Our target was an ArsR family transcriptional regulator from the archaeon Staphylothermus. The site was a largely helical surface that offered exposed backbone at a helix end, a stretch of hydrophobic and aromatic side chains, and several positive charges. The binder was a nanobody. All structures and outcomes here were computed, and none was measured in an experiment.

The target sequence: MDIRRVLESENDPDKLLGDILRVLAMYRKLWVSEIISEIASLRKTLGEEEVGEEQVREALYKLMNENIVVGDRRTRTTFRGSVEEYLVELNITSDLANLINRDERLRKYLTEKYEALKQLSEK

The starting nanobody: DVQLVESGGGLVQPGGSLRLSCAASESLFNFPLVAWYRQGPGEQRELVAVIAWVGITLYADSVKGRFTISRDNAKNMVYLLMSNLRPEDTAVYYCNRGKDGPWGQGTQVTVSS

Modelled complex:
């Protein structure tokens, strides 16, 4: 998988692969359910169409299979009982960090995300 | 959830500098995204700066070129270096994980003319 091409893509499915890298770069580790939620927030914030949960899961498993992200299957305790879920982490390298730090789409998301919060606070 | 604690505030003259610290109460994981906010007298809370885990930063226009956010993942610390301070920078400063709350006690910065 060519990470530079993925991060530069404006079209799914490569755009979705890149968006998973972006949200993991913000937070380092996320549960799969949190990745799905952050992708939905990213697409909504940027005024783009939603992506289905199964599409996100398929993209995430592709990234795991290619060792671009690392999944750790853990038991997560909830109020209804125990659930098994992957806790996912970006397999960061210096080259990947440099590419993500230059990524205009992530900067745009952060900018718009925090401008939206500022507007709500001004009321 | 991990609690973040602000420190480093104080009284400083206009044109001076101050470094604020944001520390995690636990070190089980490296810091995720961290944001600094501030609230001045009679004002609403506003964003000051953001740093993502990978290191990308975002600044409010009012502080660009004067403030620098940084992180030290080995120490689980995030810093806000404030330079060329102005009276309008007087506020309580808060850090959190980039959400609208919960808010800690904050750290008071006072820039007196």
């Amino acid at each position: 998988m060519d990470i530079r091409r993925v991060l530069e893509s404006e079209n799914d499915p490569d755009k979705l692969l890149g968006d998973i890298l972006r949200v993991l770069a913000m937070y380092r580790k996320l549960w799969v359910s949190e990745i799905i939620s952050e992708i939905a927030s990213l697409r909504k914030t940027l005024g783009e169409e939603e992506v289905g949960e199964e599409q996100v899961r398929e993209a995430l498993y592709k990234l795991m299979n290619e060792n671009i992200v690392v999944g750790d299957r853990r038991t997560r305790t909830t109020f209804r009982g125990s659930v098994e879920e992957y806790l996912v982490e970006l397999n960061i390298t210096s080259d990947l960090a440099n590419l993500i730090n230059r990524d205009e789409r992530l900067r745009k998301y952060l900018t718009e995300k925090y401008e939206a919060l500022k507007q709500l606070s001004e009321k | 959830d991990v609690q973040l604690v602000e420190s480093g505030g104080g009284l400083v003259q206009p044109g001076g500098s101050l470094r604020l610290s944001c520390a995690a109460s636990e070190s089980l994981f490296n810091f995720p995204l961290v944001a600094w906010y501030r609230q001045g007298p009679g004002e609403q809370r506003e964003l000051v700066a953001v740093i993502a885990w990978v290191g990308i930063t975002l600044y409010a226009d009012s502080v660009k070129g004067r403030f620098t956010i940084s992180r030290d993942n080995a120490k689980n610390m995030v810093y806000l270096l404030m330079s060329n301070l102005r009276p309008e920078d007087t506020a309580v400063y808060y850090c959190n994980r980039g959400k609208d709350g919960p808010w800690g006690q904050g750290t008071q910065v006072t820039v007196s003319s």

Residues were numbered sequentially along each chain, without an antibody numbering scheme. In the starting model, the binder's Leu33, Trp53 and Val54 made backbone hydrogen bonds with the target's Ala25 and Met26, while CDR1 lay against its Tyr27, Arg28 and Lys29. Farther along, CDR2 and the neighboring framework covered the target's Leu106, Leu110 and Tyr114. Each trial made substitutions in the best design so far, the parent, and was compared with it.

## Trial 1: L28D, W53F, L58V

We began with L28D in CDR1 and W53F and L58V in CDR2, which together improved predicted binding. Binder position 28 stayed clear of the target. Phe53 kept the tryptophan's contacts with the target's Ala25, Arg28 and Ile92, and its backbone now bonded to Ala25 as well as Met26. Val58 touched the target's Tyr114 in addition to Leu110.

Elsewhere, the binder's Tyr37, Leu47 and Ala52 gained contacts with the target's Ser121, Lys118 and Met26, respectively, while its Val54 lost Ala97 and Asn101. Smaller hydrophobic side chains may have let CDR2 settle more closely, though no single substitution could be credited. All three were carried forward in the new parent.

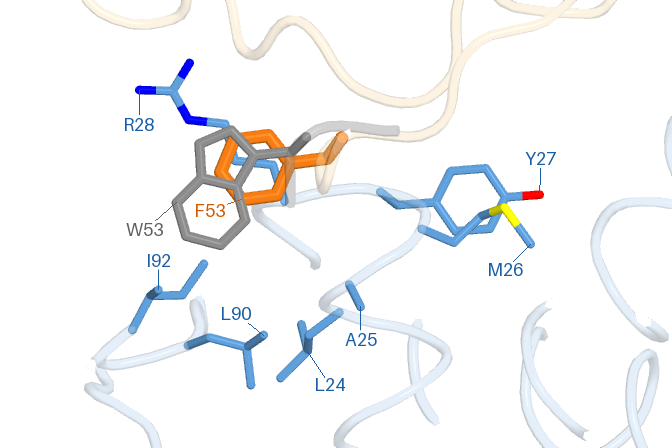
W53F beside target residues Ala25, Met26, Arg28 and Ile92, with the old side chain gray, the new one orange and the target blue. Dashes in these pictures mark polar contacts in a single prediction; a bond that most other predictions lack is treated as absent in the text.

## Trial 2: N30I, F53T

With N30I and F53T, the design ranked far worse. The binder's Ile30 lay against the target's Ile92, whereas Asn30 had met Arg28. Thr53 made a hydrogen bond to the backbone of the target's Ala25, but lost the ring's packing and the backbone pairing, and the nanobody moved on the surface. Removing the aromatic ring was a plausible cause, although the two substitutions were not separated.

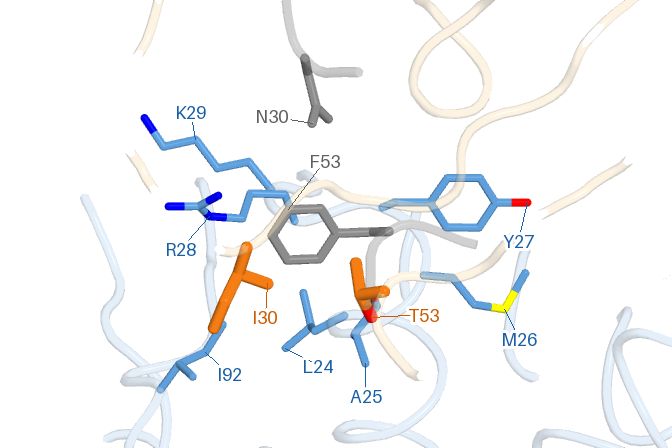
F53T and N30I near target residues Ala25, Met26, Arg28 and Ile92.

## Trial 3: F31E

F31E, in CDR1, reduced predicted binding. The binder's Phe31 had only grazed the target's Arg28, and the glutamate formed no lasting contact, despite its complementary charge. The nanobody changed position, separating its Asn30 from Arg28 and its Leu47 from the target's Leu117. A residue with so little direct contact may have mattered by supporting the shape of its own loop.

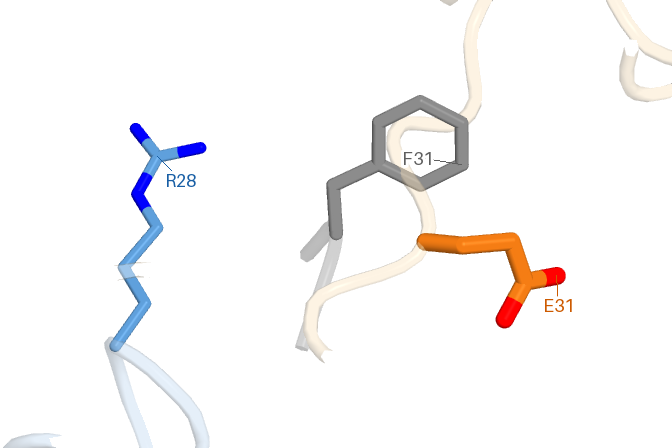
F31E beside the target's Arg28.

## Trial 4: V58I, G98S

The pair V58I and G98S ranked worse than the parent. Ile58 covered the same target residues as valine, Leu110 and Tyr114, and Ser98 in CDR3 only brushed the target's Tyr27 and Leu117. Meanwhile, the binder's Ala52 lost its contacts with Met26 and Leu110, and its Phe53 lost the backbone bond to Ala25. The added bulk at either position may have eased CDR2 away from the target.

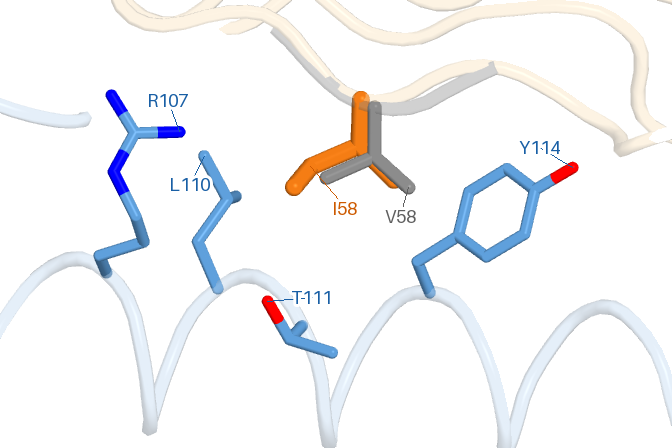
V58I with target residues Arg107, Leu110, Thr111 and Tyr114.

## Trial 5: N30R

Predicted binding was reduced by N30R. The binder's Asn30 had rested against the target's Arg28, whereas the arginine hardly reached it. A long, positively charged side chain was probably a poor neighbor for another arginine. The binder's Val54 gained a backbone hydrogen bond to the target's Asn101, but its Ala52 lost contact with Leu110.

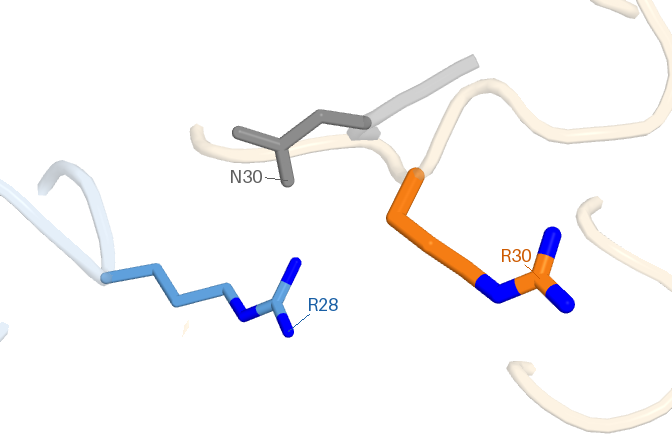
N30R near the target's Arg28, with the old binder laid onto the new pose.

## Trial 6: N30Q, P32F, V54E

Combining N30Q, P32F and V54E gave a design that ranked far worse. In the binder, Gln30 kept only a faint contact with the target's Arg28, and Phe32 lay against that arginine, whereas proline had met Tyr27. Val54 had bonded to the backbone of the target's Ala25 and nestled against Ala25 and Ile100. Glu54 did neither, and the nanobody sat differently. A charge seemed ill suited to that hydrophobic spot, but the CDR1 substitutions could also have contributed.

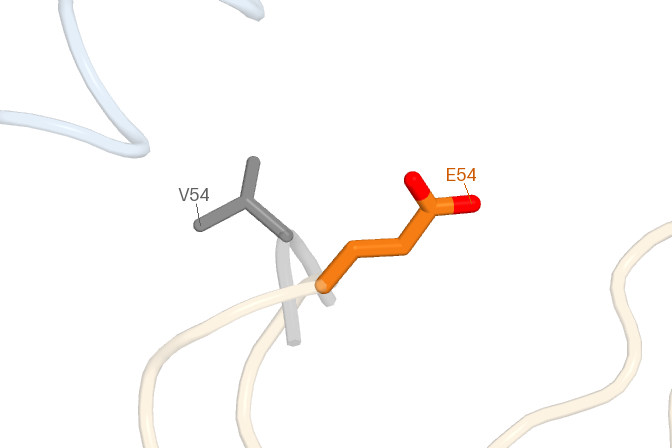
V54E, with the old binder laid onto the new pose and no target residue close enough to be drawn.

## Trial 7: L33I, F53L, V54R

L33I, F53L and V54R together ranked far worse. In the parent, these binder positions had supplied backbone hydrogen bonds to the target's Ala25 and Met26, along with the surrounding packing. The variant could not be placed on the target with confidence, so its contacts offered no explanation, and the loss could not be assigned to any one substitution.

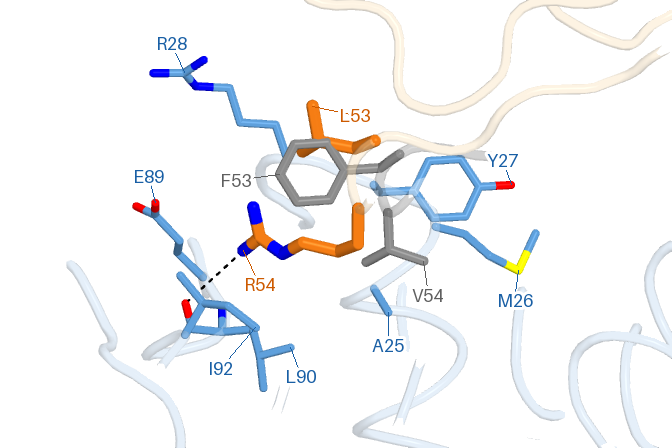
F53L and V54R with target residues including Ala25, Met26, Arg28 and Ile92.

## Trial 8: D100H

D100H, in CDR3, left predicted binding essentially unchanged. The binder's Asp100 had just skimmed the target's Leu120. Histidine lay against both Leu120 and Ser121 and made a hydrogen bond to the serine. At this edge of the site, such a bond may have done little more than replace one with water. The substitution was not carried forward.

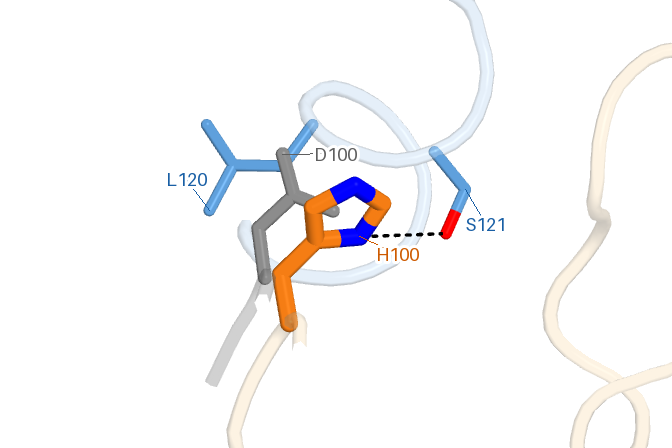
D100H beside the target's Leu120 and Ser121.

## Trial 9: V54T, I56K

Predicted binding was greatly reduced with V54T and I56K, both in CDR2. Thr54 still touched the target's Ala25, but lost the backbone bond to it and the contact with Ile100. Ile56 had covered the target's Asn101, Leu106 and Leu110. Lysine bonded to the backbone of Asn101, but left both leucines and brought its positive charge close to the target's Arg107. Lost hydrophobic contact and charge repulsion were both reasonable explanations, and the trial did not distinguish them.

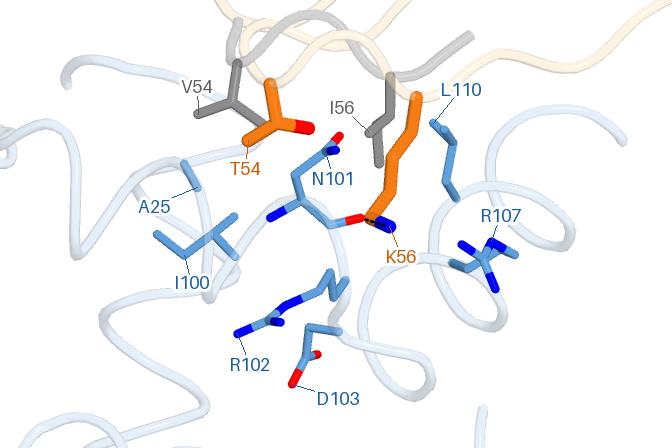
I56K and V54T near target residues Ala25, Ile100, Asn101, Arg107 and Leu110.

## Trial 10: F53S

On its own, F53S ranked far worse. Serine made hydrogen bonds to the target's backbone at Ala25 and Arg28, and touched Tyr27 and Arg28. However, it gave up phenylalanine's packing against Ala25 and Ile92 and the backbone pairing with Met26. The binder's Arg71 also came near the like-charged Arg28 of the target. Here position 53 was isolated, and we could infer that new polar bonds were no replacement for a ring filling that space.

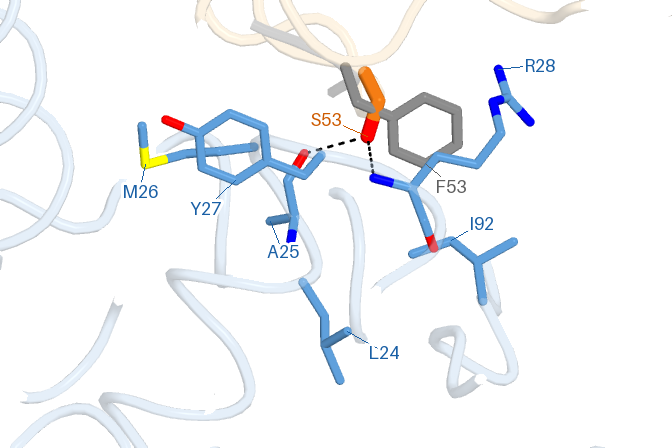
F53S among target residues Ala25, Met26, Tyr27, Arg28 and Ile92.

## Trial 11: G98V

After G98V, predicted binding was about the same. Valine made a firmer contact with the target's Leu117 than glycine had, a reasonable hydrophobic match. Elsewhere, the binder's Leu33 traded the target's Met26 for Leu110, and its Tyr37 lost Ser121. Gains and losses apparently balanced, and the parent kept its glycine.

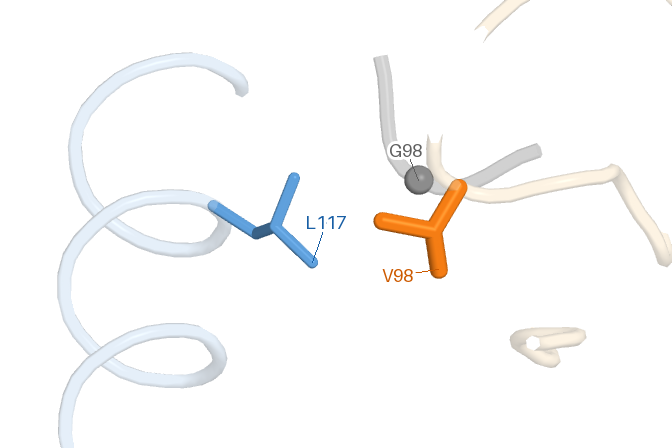
G98V next to the target's Leu117.

## Trial 12: F53W, T57M

F53W with T57M ranked worse. The restored tryptophan leaned on the target's Tyr27 and Arg28, losing phenylalanine's contacts with Ala25 and Ile92 and the backbone bond to Ala25. The binder's Met57 bonded to the target's Arg107 through its backbone, an interaction that did not call for a methionine side chain. The result was consistent with the smaller ring fitting better at position 53, although T57M might have shared the cost.

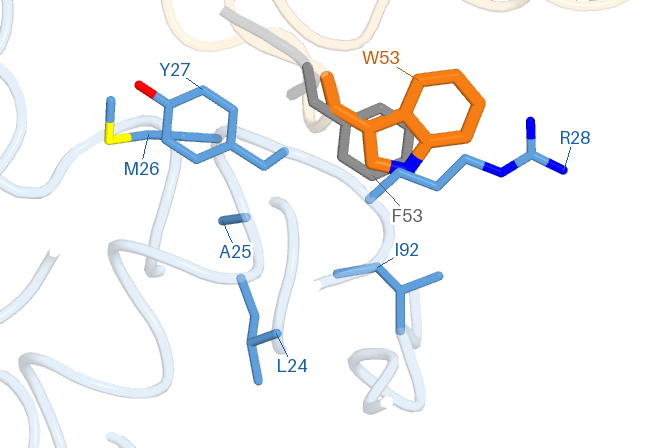
F53W beside target residues Ala25, Met26, Tyr27, Arg28 and Ile92.

## Trial 13: L33E

The single substitution L33E sharply reduced predicted binding. Glutamate kept leucine's backbone bond to the target's Met26 and its contacts with Met26 and Tyr27. It even added a salt bridge to Lys113 and a hydrogen bond to Tyr114. Yet the binder's framework residues Tyr37 and Leu47 came away from the target's Ser121, Leu117 and Lys118. The likely lesson was that stripping water from a carboxylate in these largely hydrophobic surroundings cost more than its new partners repaid.

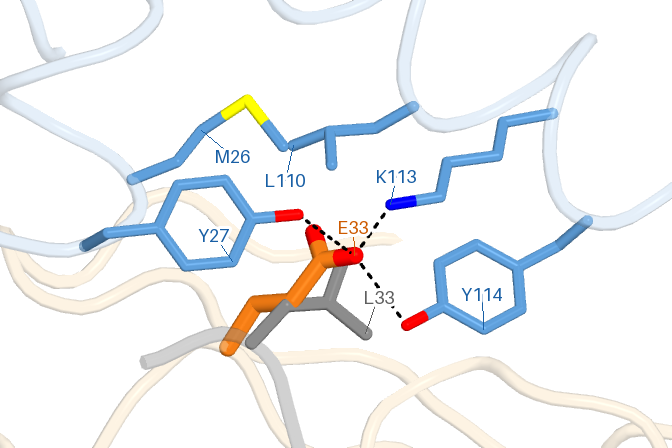
L33E among target residues Met26, Tyr27, Leu110, Lys113 and Tyr114.

## Trial 14: G98K

With G98K, the design ranked worse. The binder's Gly98 had lightly touched the target's Leu117, but lysine found no stable partner. The nanobody was displaced, and its Tyr37 and Leu47 lost their contacts with the target's Ser121, Leu117 and Lys118. Since valine had been tolerated here, the difficulty was probably lysine's length or charge.

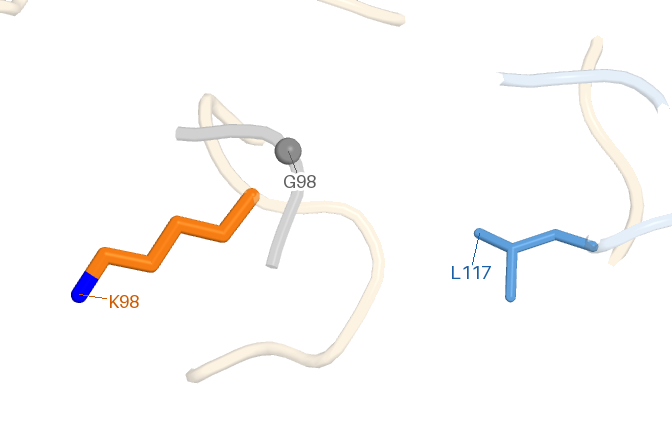
G98K near the target's Leu117.

## Trial 15: V54A, G98L

V54A and G98L together reduced predicted binding. Ala54 preserved the backbone bond and contact with the target's Ala25, but no longer reached Ile100. The binder's Leu98 made no consistent contact, even with the nearby Leu117 of the target. Alanine may have been too short for its spot, or leucine too long for its own.

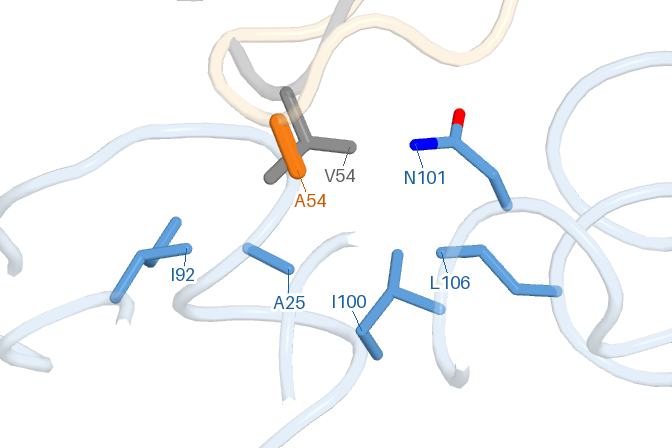
V54A with target residues Ala25, Ile92, Ile100, Asn101 and Leu106.

## Trial 16: K99H

K99H, in CDR3, improved predicted binding. The binder's Lys99 had made only a glancing contact with the target's Leu117, while histidine settled against Leu120. A compact, mostly uncharged ring probably suited that hydrophobic surface better than a flexible cation, particularly along a helix carrying several lysines. This design became the parent.

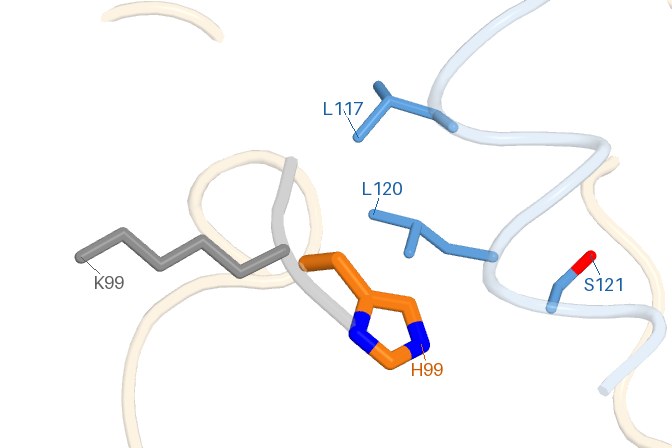
K99H beside target residues Leu117, Leu120 and Ser121.

## Trial 17: N30G, P32G

The CDR1 substitutions N30G and P32G ranked better. In this parent, the binder's Asn30 had made a hydrogen bond to the target's Arg28, and its Pro32 had rested on Tyr27. Gly30 lost that interaction, and Gly32 only brushed Met26, Tyr27 and Arg28. The binder's Ile56 and Thr57 also lost contacts with the target's Asn101 and Arg107.

The contacts therefore did not explain the gain. The glycines may have relieved strain or crowding in the loop, but that remained a conjecture. Both were carried forward.

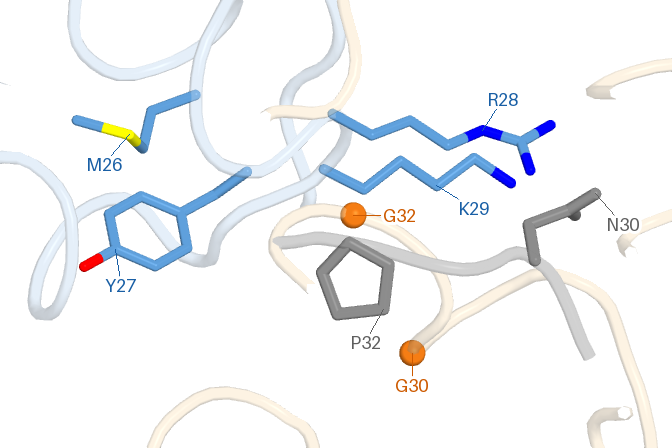
P32G and N30G near target residues Met26, Tyr27, Arg28 and Lys29.

## The resulting design

The best design overall came from trial 17 and carried L28D, N30G, P32G, W53F, L58V and K99H. It ranked far better than the starting nanobody, and its interface was predicted with confidence.

Its sequence: DVQLVESGGGLVQPGGSLRLSCAASESDFGFGLVAWYRQGPGEQRELVAVIAFVGITVYADSVKGRFTISRDNAKNMVYLLMSNLRPEDTAVYYCNRGHDGPWGQGTQVTVSS

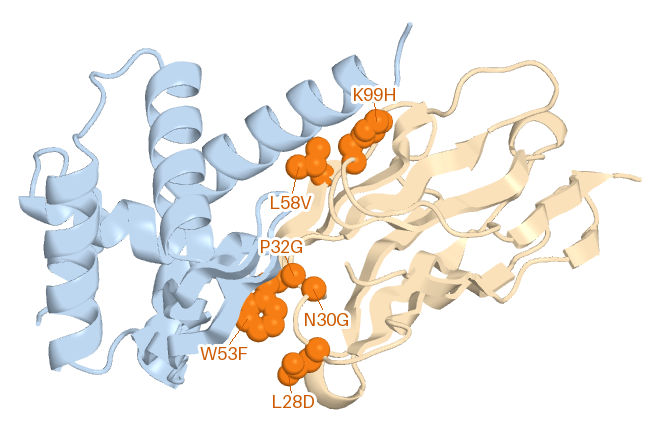
The whole final complex, with the target pale blue, the binder pale orange and the side chains that differ from the start as orange spheres.

## What the target asked of a binder

The predictions favored a binder that paired its backbone at positions 33, 53 and 54 with the target's Ala25 and Met26, and surrounded those bonds with hydrophobic side chains. The clearest preferences were leucine over glutamate at 33 and phenylalanine over serine at 53. Valine was retained at 54, although its alternatives were tested only in combinations.

They also favored hydrophobic cover along the helix beside that anchor. The binder's Ile56, Val50 and Val58 together covered the target's Leu106, Leu110 and Tyr114, and its framework Leu47 met Tyr114, Leu117 and Lys118. At the edges, the models preferred histidine to lysine at binder position 99, accepted glycine or valine at 98, and favored glycines at 30 and 32 as a pair.

The changes to avoid, by these predictions, were charges within the hydrophobic contacts, long positive side chains near the target's Arg28, Arg107 or Leu117, and glutamate in place of the binder's Phe31. Extra hydrogen bonds, and even a salt bridge, did not improve predicted binding when they came at the expense of hydrophobic fit.